The binder covered a patch on a type 11 methyltransferase from Methylococcaceae where N-terminal helices, a central helical stretch and the edge of a sheet met. The surface offered nonpolar side chains, exposed backbone and a few flanking charges.

Target sequence: MKTKQAPLPHLRQAFLEWYHATTLGQILQTIEASFLQGSLNPTYNQKILQVDQLGCENLYIHEPFIQNFFLVGREQSPGPYVRHIIRANPEALPVASETIDILILPHVIDFEFNRHQILHEVERVLKPNGRLFILSLNPWSVRGIIQYLPRRSSFWRPNFISSYRLLEWLSLLKFDAEFSAAFSIASSKVIQKPDSVFSKSRANLSFAFGIKAIKRTYTLIPIQPKWISTPGLVPGHMFETSE

Starting binder, 66 residues: MDIEAFIELTISGLIPVDEVDAGLEALLAANPDASERSVAYYRRLAEIIKREHRKMKKKYPEFFPN

Co-folded model of the target and the binder:
Amino acid sequence: MKTKQAPLPHLRQAFLEWYHATTLGQILQTIEASFLQGSLNPTYNQKILQVDQLGCENLYIHEPFIQNFFLVGREQSPGPYVRHIIRANPEALPVASETIDILILPHVIDFEFNRHQILHEVERVLKPNGRLFILSLNPWSVRGIIQYLPRRSSFWRPNFISSYRLLEWLSLLKFDAEFSAAFSIASSKVIQKPDSVFSKSRANLSFAFGIKAIKRTYTLIPIQPKWISTPGLVPGHMFETSE
Amino acid sequence: MDIEAFIELTISGLIPVDEVDAGLEALLAANPDASERSVAYYRRLAEIIKREHRKMKKKYPEFFPN
């Protein structure tokens, strides 16, 4: 029996309320949607999967691509802009391997404990040459560091992921990934692919960032020739089995 | 630190909201060549930051420990 308190909202849910209800949140929403609209570039046969709702999908998914757009949601019904909803946990996507052309991961890993499992599932469902778009908060944004101060806040995870670490994880998962954009609320601007000392400095201080990644087509895994698999053979000269 | 970087860090929570007025005025004093239009814009952002912080802190105190 719950007699002391009601469950607190999920941290991502509180972020989305800020994202939609405040002027600052709406600035971020506008520039992130502009980035996705300009970057997704689907063809009409491509399948697009978004892992968890953002609530503004109509700003970057338009006709005719709405009919090929699929949303993974947990327990919430998305707005009227989404025709295909899959109810699932992002750590175990009910989607066959290598079936998705474009995957959008919008502010999901910011608020999830099992980030590596989510990214592993994302890699699994993407086709070779499939494209991944990640929106994430910089580690210095949204009180991430405050949990190291002498305050009693356990709701903020101490391990927000930097763009550098996220790129490293994606590289280990066989993605070719790049820091594609920084999202500055103060300037209301997308800082695309920063290429100067000034633009890199501003990108590093921005509230959020976007990563583009492409799943590599092919990893060379040596296939043992049939004669190597035969009992008595060893690598290089002969292969010998222990049985 | 430029003024937009200062504002961005305040939005991000790295600079405490209660320091935004003093910090902005110090940076404006250090940049007397800023246009009246830019100054008005930055002051408006500072007011929005304070208003929205109070609103969010009241609604979600768990995000804003004191």

All structures and binding changes were predicted by computation, and none was checked by measurement.

Applied to the starting binder, L9F was predicted to benefit binding. In helix 1, leucine had only grazed the target's L205, whereas phenylalanine rested against it. The larger ring probably closed a hydrophobic gap. This mutant became the current lead.

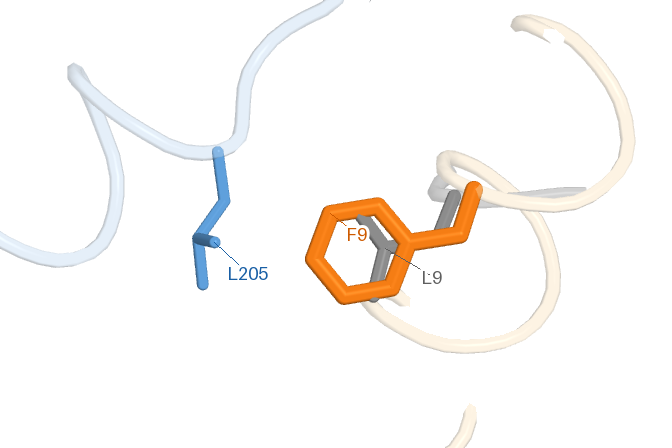
L9F beside target L205, with the old side chain gray, the new one orange and the target blue. Here and below, any dashes link polar atoms that lie close in one sampled model; the text counts only contacts that most of the models share.

Following E4I, computed affinity fell below that of the current lead. The helix 1 glutamate had formed a salt bridge with target R202. Isoleucine lay against target S187 instead, the binder shifted, and its P65 left target Y148. A nonpolar contact apparently could not replace the charge pair.

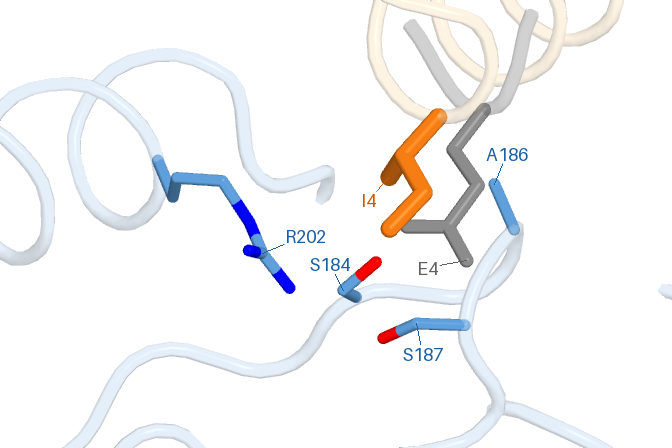
E4I with target S184, A186, S187 and R202.

The S12L mutant showed greatly reduced binding in the prediction. This helix 1 serine had nestled against target S141 and F207, and with leucine the binder could not be placed reliably. The spot may have been too tight and polar for a branched hydrocarbon.

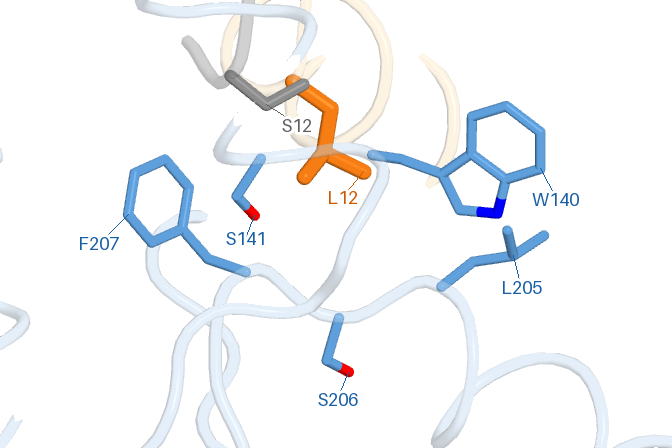
S12L near target W140, S141 and F207.

As for E52D+P65D, it was predicted to bind more tightly, and it became the current lead. In helix 3, the shorter aspartate kept the hydrogen bonds to the backbone of target T23 and L24, gave up the one to T23's side chain, and settled against L24. Binder R51 now bonded to T23, and binder I49 reached L24. In the tail, D65 lost proline's contact with target Y148. A closer fit of helix 3 was a plausible cause, though neither swap was tried alone.

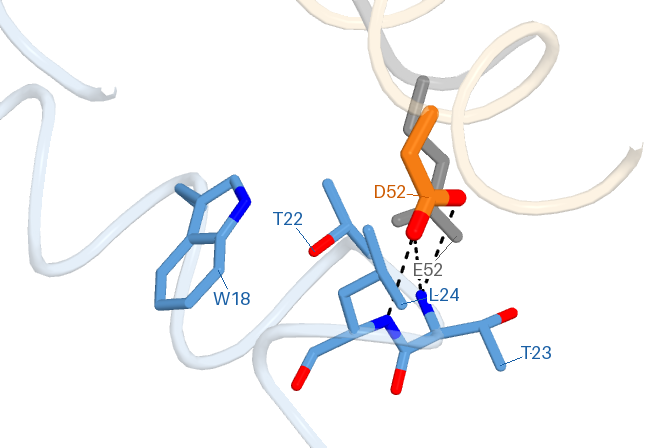
E52D with target W18, T22, T23 and L24.

Applied to the current lead, V17R+K59E was predicted to be highly detrimental. V17 in helix 2 had scarcely met target Q147, while K59 in helix 3 had made a salt bridge with target E17. No dependable complex emerged. Repulsion between the two glutamates seemed likely, but the new arginine could have contributed.

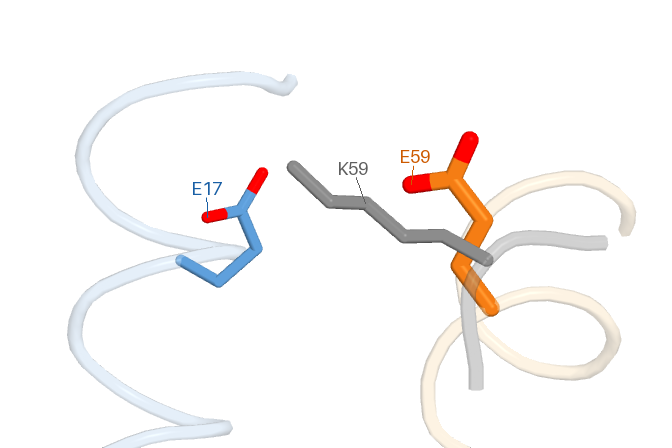
K59E by target E17, overlaid on the earlier pose.

Modelled affinity decreased after T10Q. Neither threonine nor glutamine at this helix 1 position held a lasting contact with the target. Farther off, binder M56 and K59 loosened against target E17, and binder F63 left target H10. The contacts did not explain why.

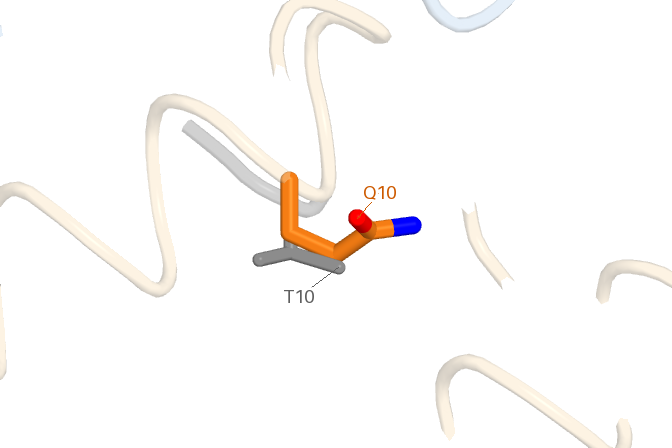
T10Q, with no target residue near enough to draw.

The M56R mutant showed much weaker predicted binding. Methionine had reached from helix 3 to lie among target E17, W18 and T22, and arginine left the binding arrangement uncertain. Despite the nearby acid, this niche probably suited a flexible nonpolar chain better than a bulky charge.

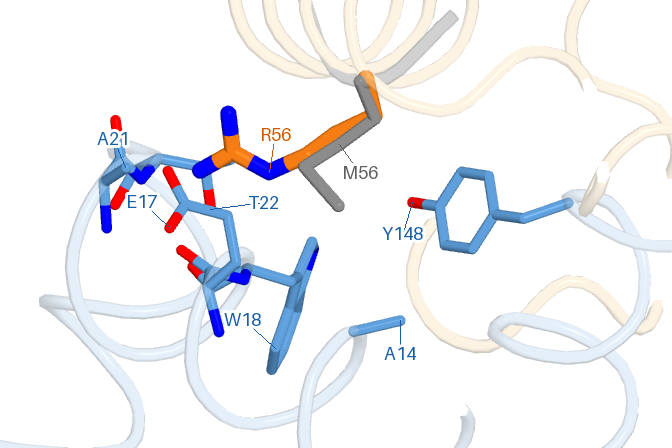
M56R near target E17, W18 and T22, overlaid on the earlier pose.

With K55E+Y60H, the binder was expected to hold on far more loosely. K55 in helix 3 had touched target A21 and hydrogen-bonded to its backbone, and glutamate did neither. In the following loop, histidine hydrogen-bonded to target E17 where tyrosine had leaned on it, and binder M56 lost E17. Lost packing and an extra acid near E17 might both have mattered.

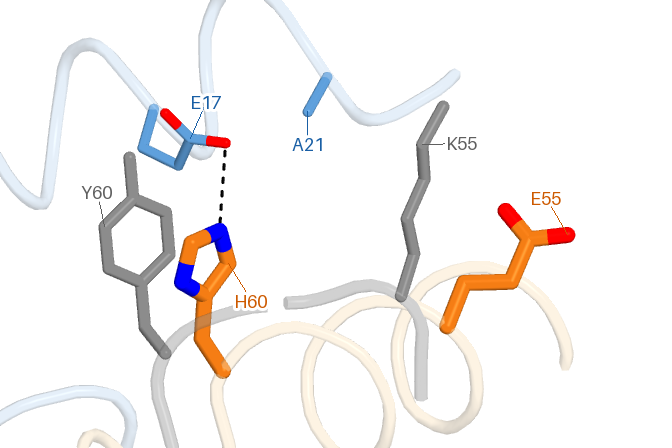
K55E+Y60H with target E17 and A21.

S12D+Y60R was predicted to be detrimental to binding. Aspartate kept serine's backbone bond to target G144, traded target W140 for F207 and added a hydrogen bond to S141. Arginine turned the tyrosine's contact with target E17 into a salt bridge, while binder F63 lost target H10. The new polar bonds perhaps failed to repay the cost of stripping water from charged groups, though the swaps could not be judged separately.

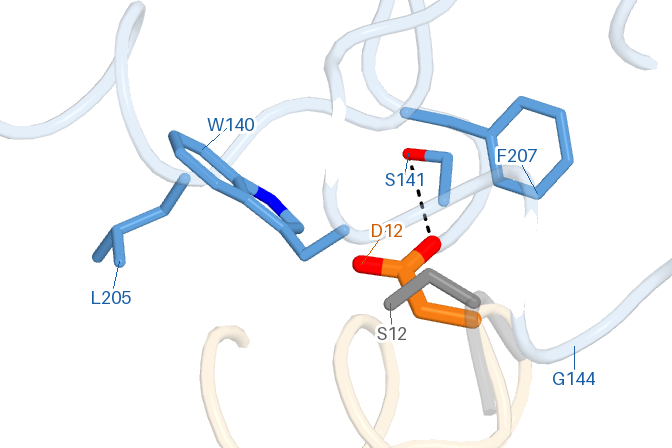
S12D among target W140, S141, G144 and F207.

Computed affinity dropped sharply following M56F+E62L. Of methionine's target partners, phenylalanine kept only W18. The tail's E62 had brushed target Y148, and leucine found no steady partner. The binder moved, gaining some contacts but losing others, including that of its F63 with target H10. A rigid ring may have fitted the methionine's niche poorly, although E62L could have shared the blame.

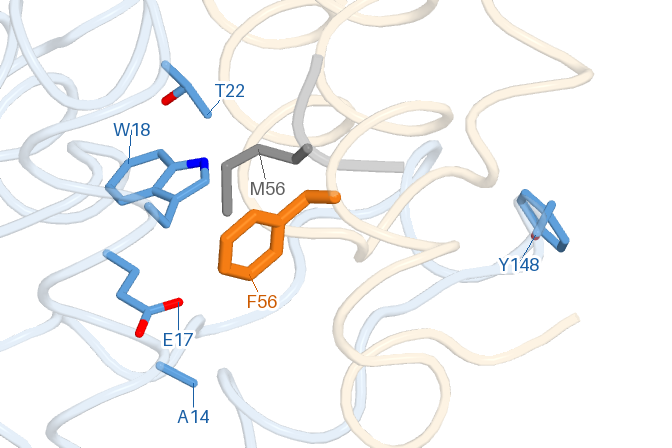
M56F beside target E17, W18 and T22.

The D52L+F63Q mutant showed severely reduced binding in the model and had no trustworthy placement. Leucine could not accept the hydrogen bonds that aspartate took from the backbone of target T23 and L24. Glutamine removed a tail ring that had lain against target H10, A14 and Y148. Either loss might have been enough.

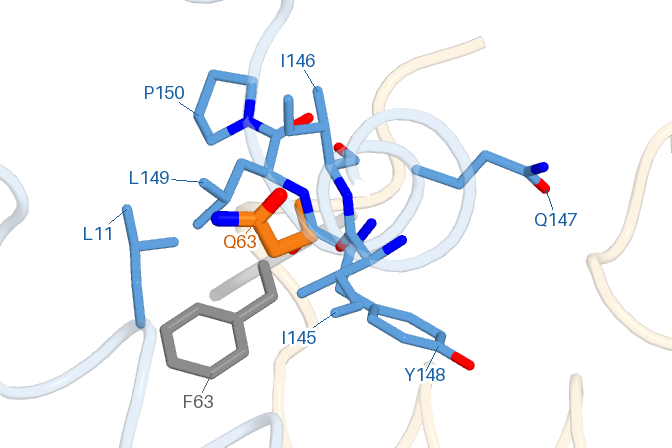
F63Q near target L11, I146 and Y148, overlaid on the earlier pose.

For K55Y, the prediction was tighter binding. Lysine's hydrogen bond to the backbone of target A21 gave way to one with target E17, and the ring spread across E17, A21 and T22. Binder M56 also gained target A14. Tyrosine probably helped by covering more of the target helix while still offering a polar tip. The swap joined the current lead.

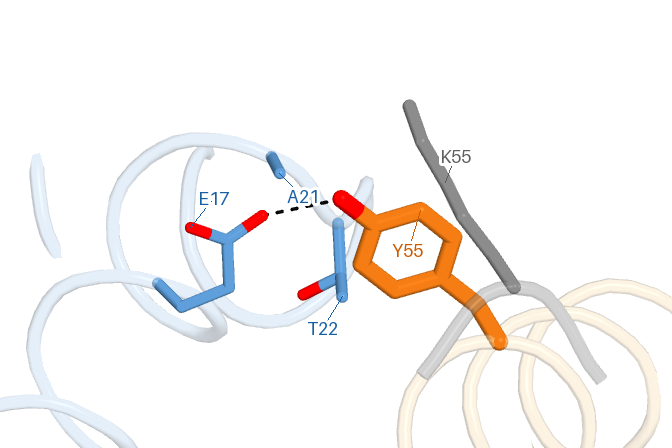
K55Y with target E17, A21 and T22.

Applied to this binder, I11P was predicted to be very harmful. The helix 1 isoleucine had sat among target L24, I185, A186 and F207. Proline kept I185 and F207 and met target W18, but the binder shifted, separating its F9 from target L205 and its S12 backbone from target G144. Lacking an amide hydrogen, proline likely distorted the helix.

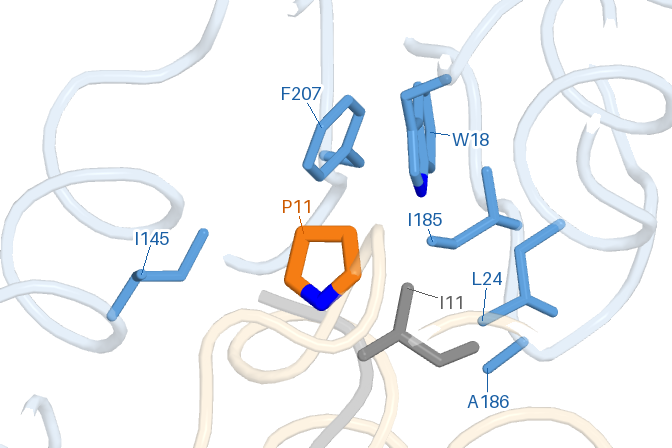
I11P among target W18, L24, I185 and F207.

Predicted affinity was roughly maintained after D65A. Alanine rested on target Y148, which aspartate had only skimmed, but this small contact near the chain's end apparently added little. The current lead kept D65.

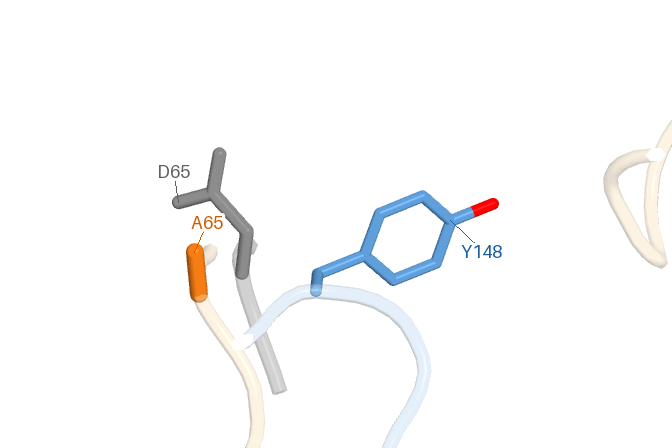
D65A beside target Y148.

The E4D+D52N mutant showed far poorer computed binding and no convincing docked arrangement. Shortening E4 may have strained its salt bridge with target R202. Asparagine removed the charge from D52, plausibly weakening its hold on the backbone amides of target T23 and L24. Their separate costs remained unknown.

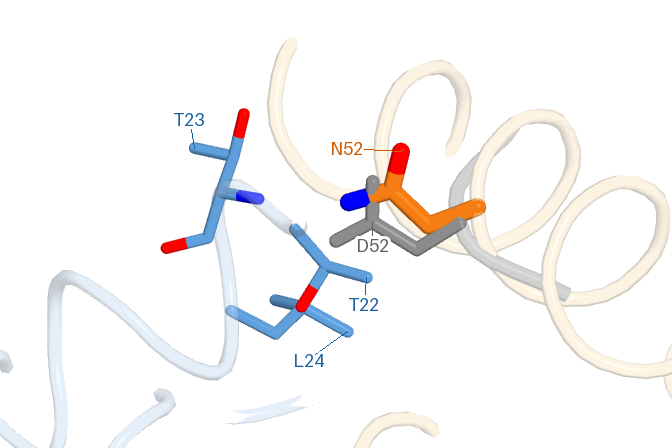
D52N at target T22, T23 and L24, overlaid on the earlier pose.

As for I11W, it was modelled as binding much more loosely. Tryptophan kept target F207 but exchanged L24, I185 and A186 for F15, W18 and W156. The binder was displaced, its D2 losing a salt bridge to target R202 and its E8 no longer sitting against target S184. The indole seemed too large for the isoleucine's seat.

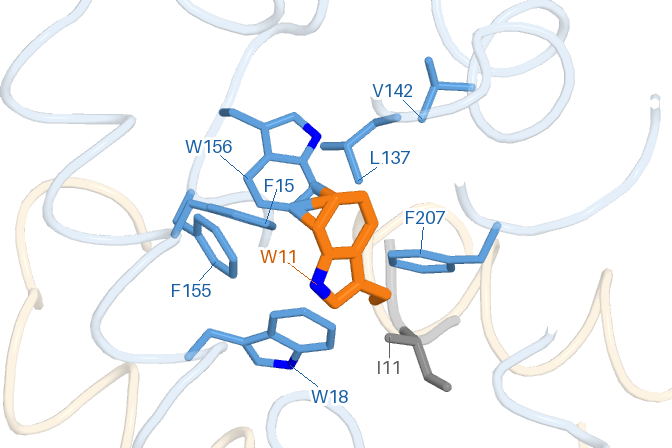
I11W among target F15, W18, W156 and F207, with the old binder overlaid on the new pose.

S12H was predicted to hurt binding. Histidine hydrogen-bonded to target W140 and, through its backbone, to target S154, but lost serine's contact with target S141 and backbone bond to G144. The binder shifted, presumably to make room for the ring, and the swap was not kept.

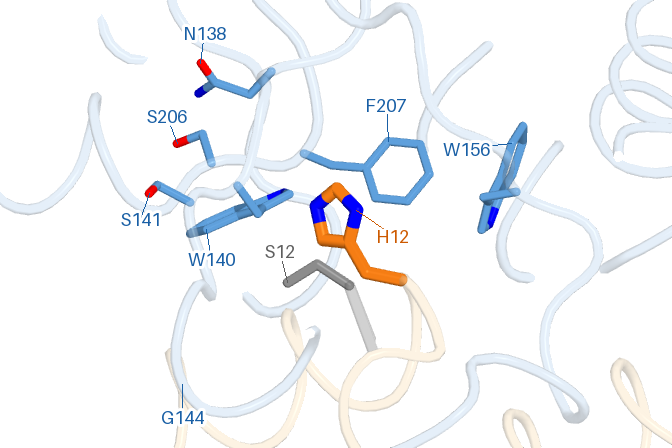
S12H near target W140, S141, G144 and F207.

The best design carried L9F+E52D+K55Y+P65D. It was predicted to bind far better than the start, with a confidently modelled interface.

Final binder: MDIEAFIEFTISGLIPVDEVDAGLEALLAANPDASERSVAYYRRLAEIIKRDHRYMKKKYPEFFDN

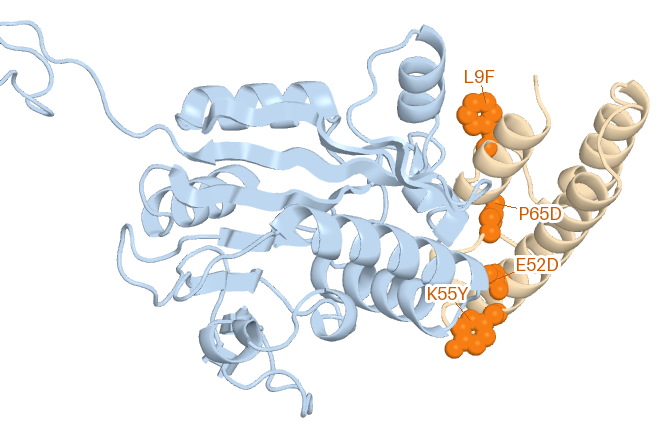
The final complex, with the target pale blue, the binder pale orange and the side chains changed from the start as orange spheres.

On binder helix 1, the predictions favored glutamate at position 4 for target R202, phenylalanine at 9 for L205, a medium-sized aliphatic residue at 11 between L24 and F207, and a small serine at 12. Binder E8, never varied, hydrogen-bonded to target S184 and the neighboring backbone.

On helix 3, they favored an acid at 52 facing the backbone of target T23 and L24, tyrosine at 55 across E17 and A21, and methionine at 56 against W18. Paired swaps also suggested keeping binder K59 opposite target E17 and an aromatic ring at 63, while position 65 accepted aspartate or alanine. The changes to avoid were proline or great bulk at 11, larger residues at 12, glutamine at 10, arginine at 56, and loss of the acid at 4 or, probably, at 52.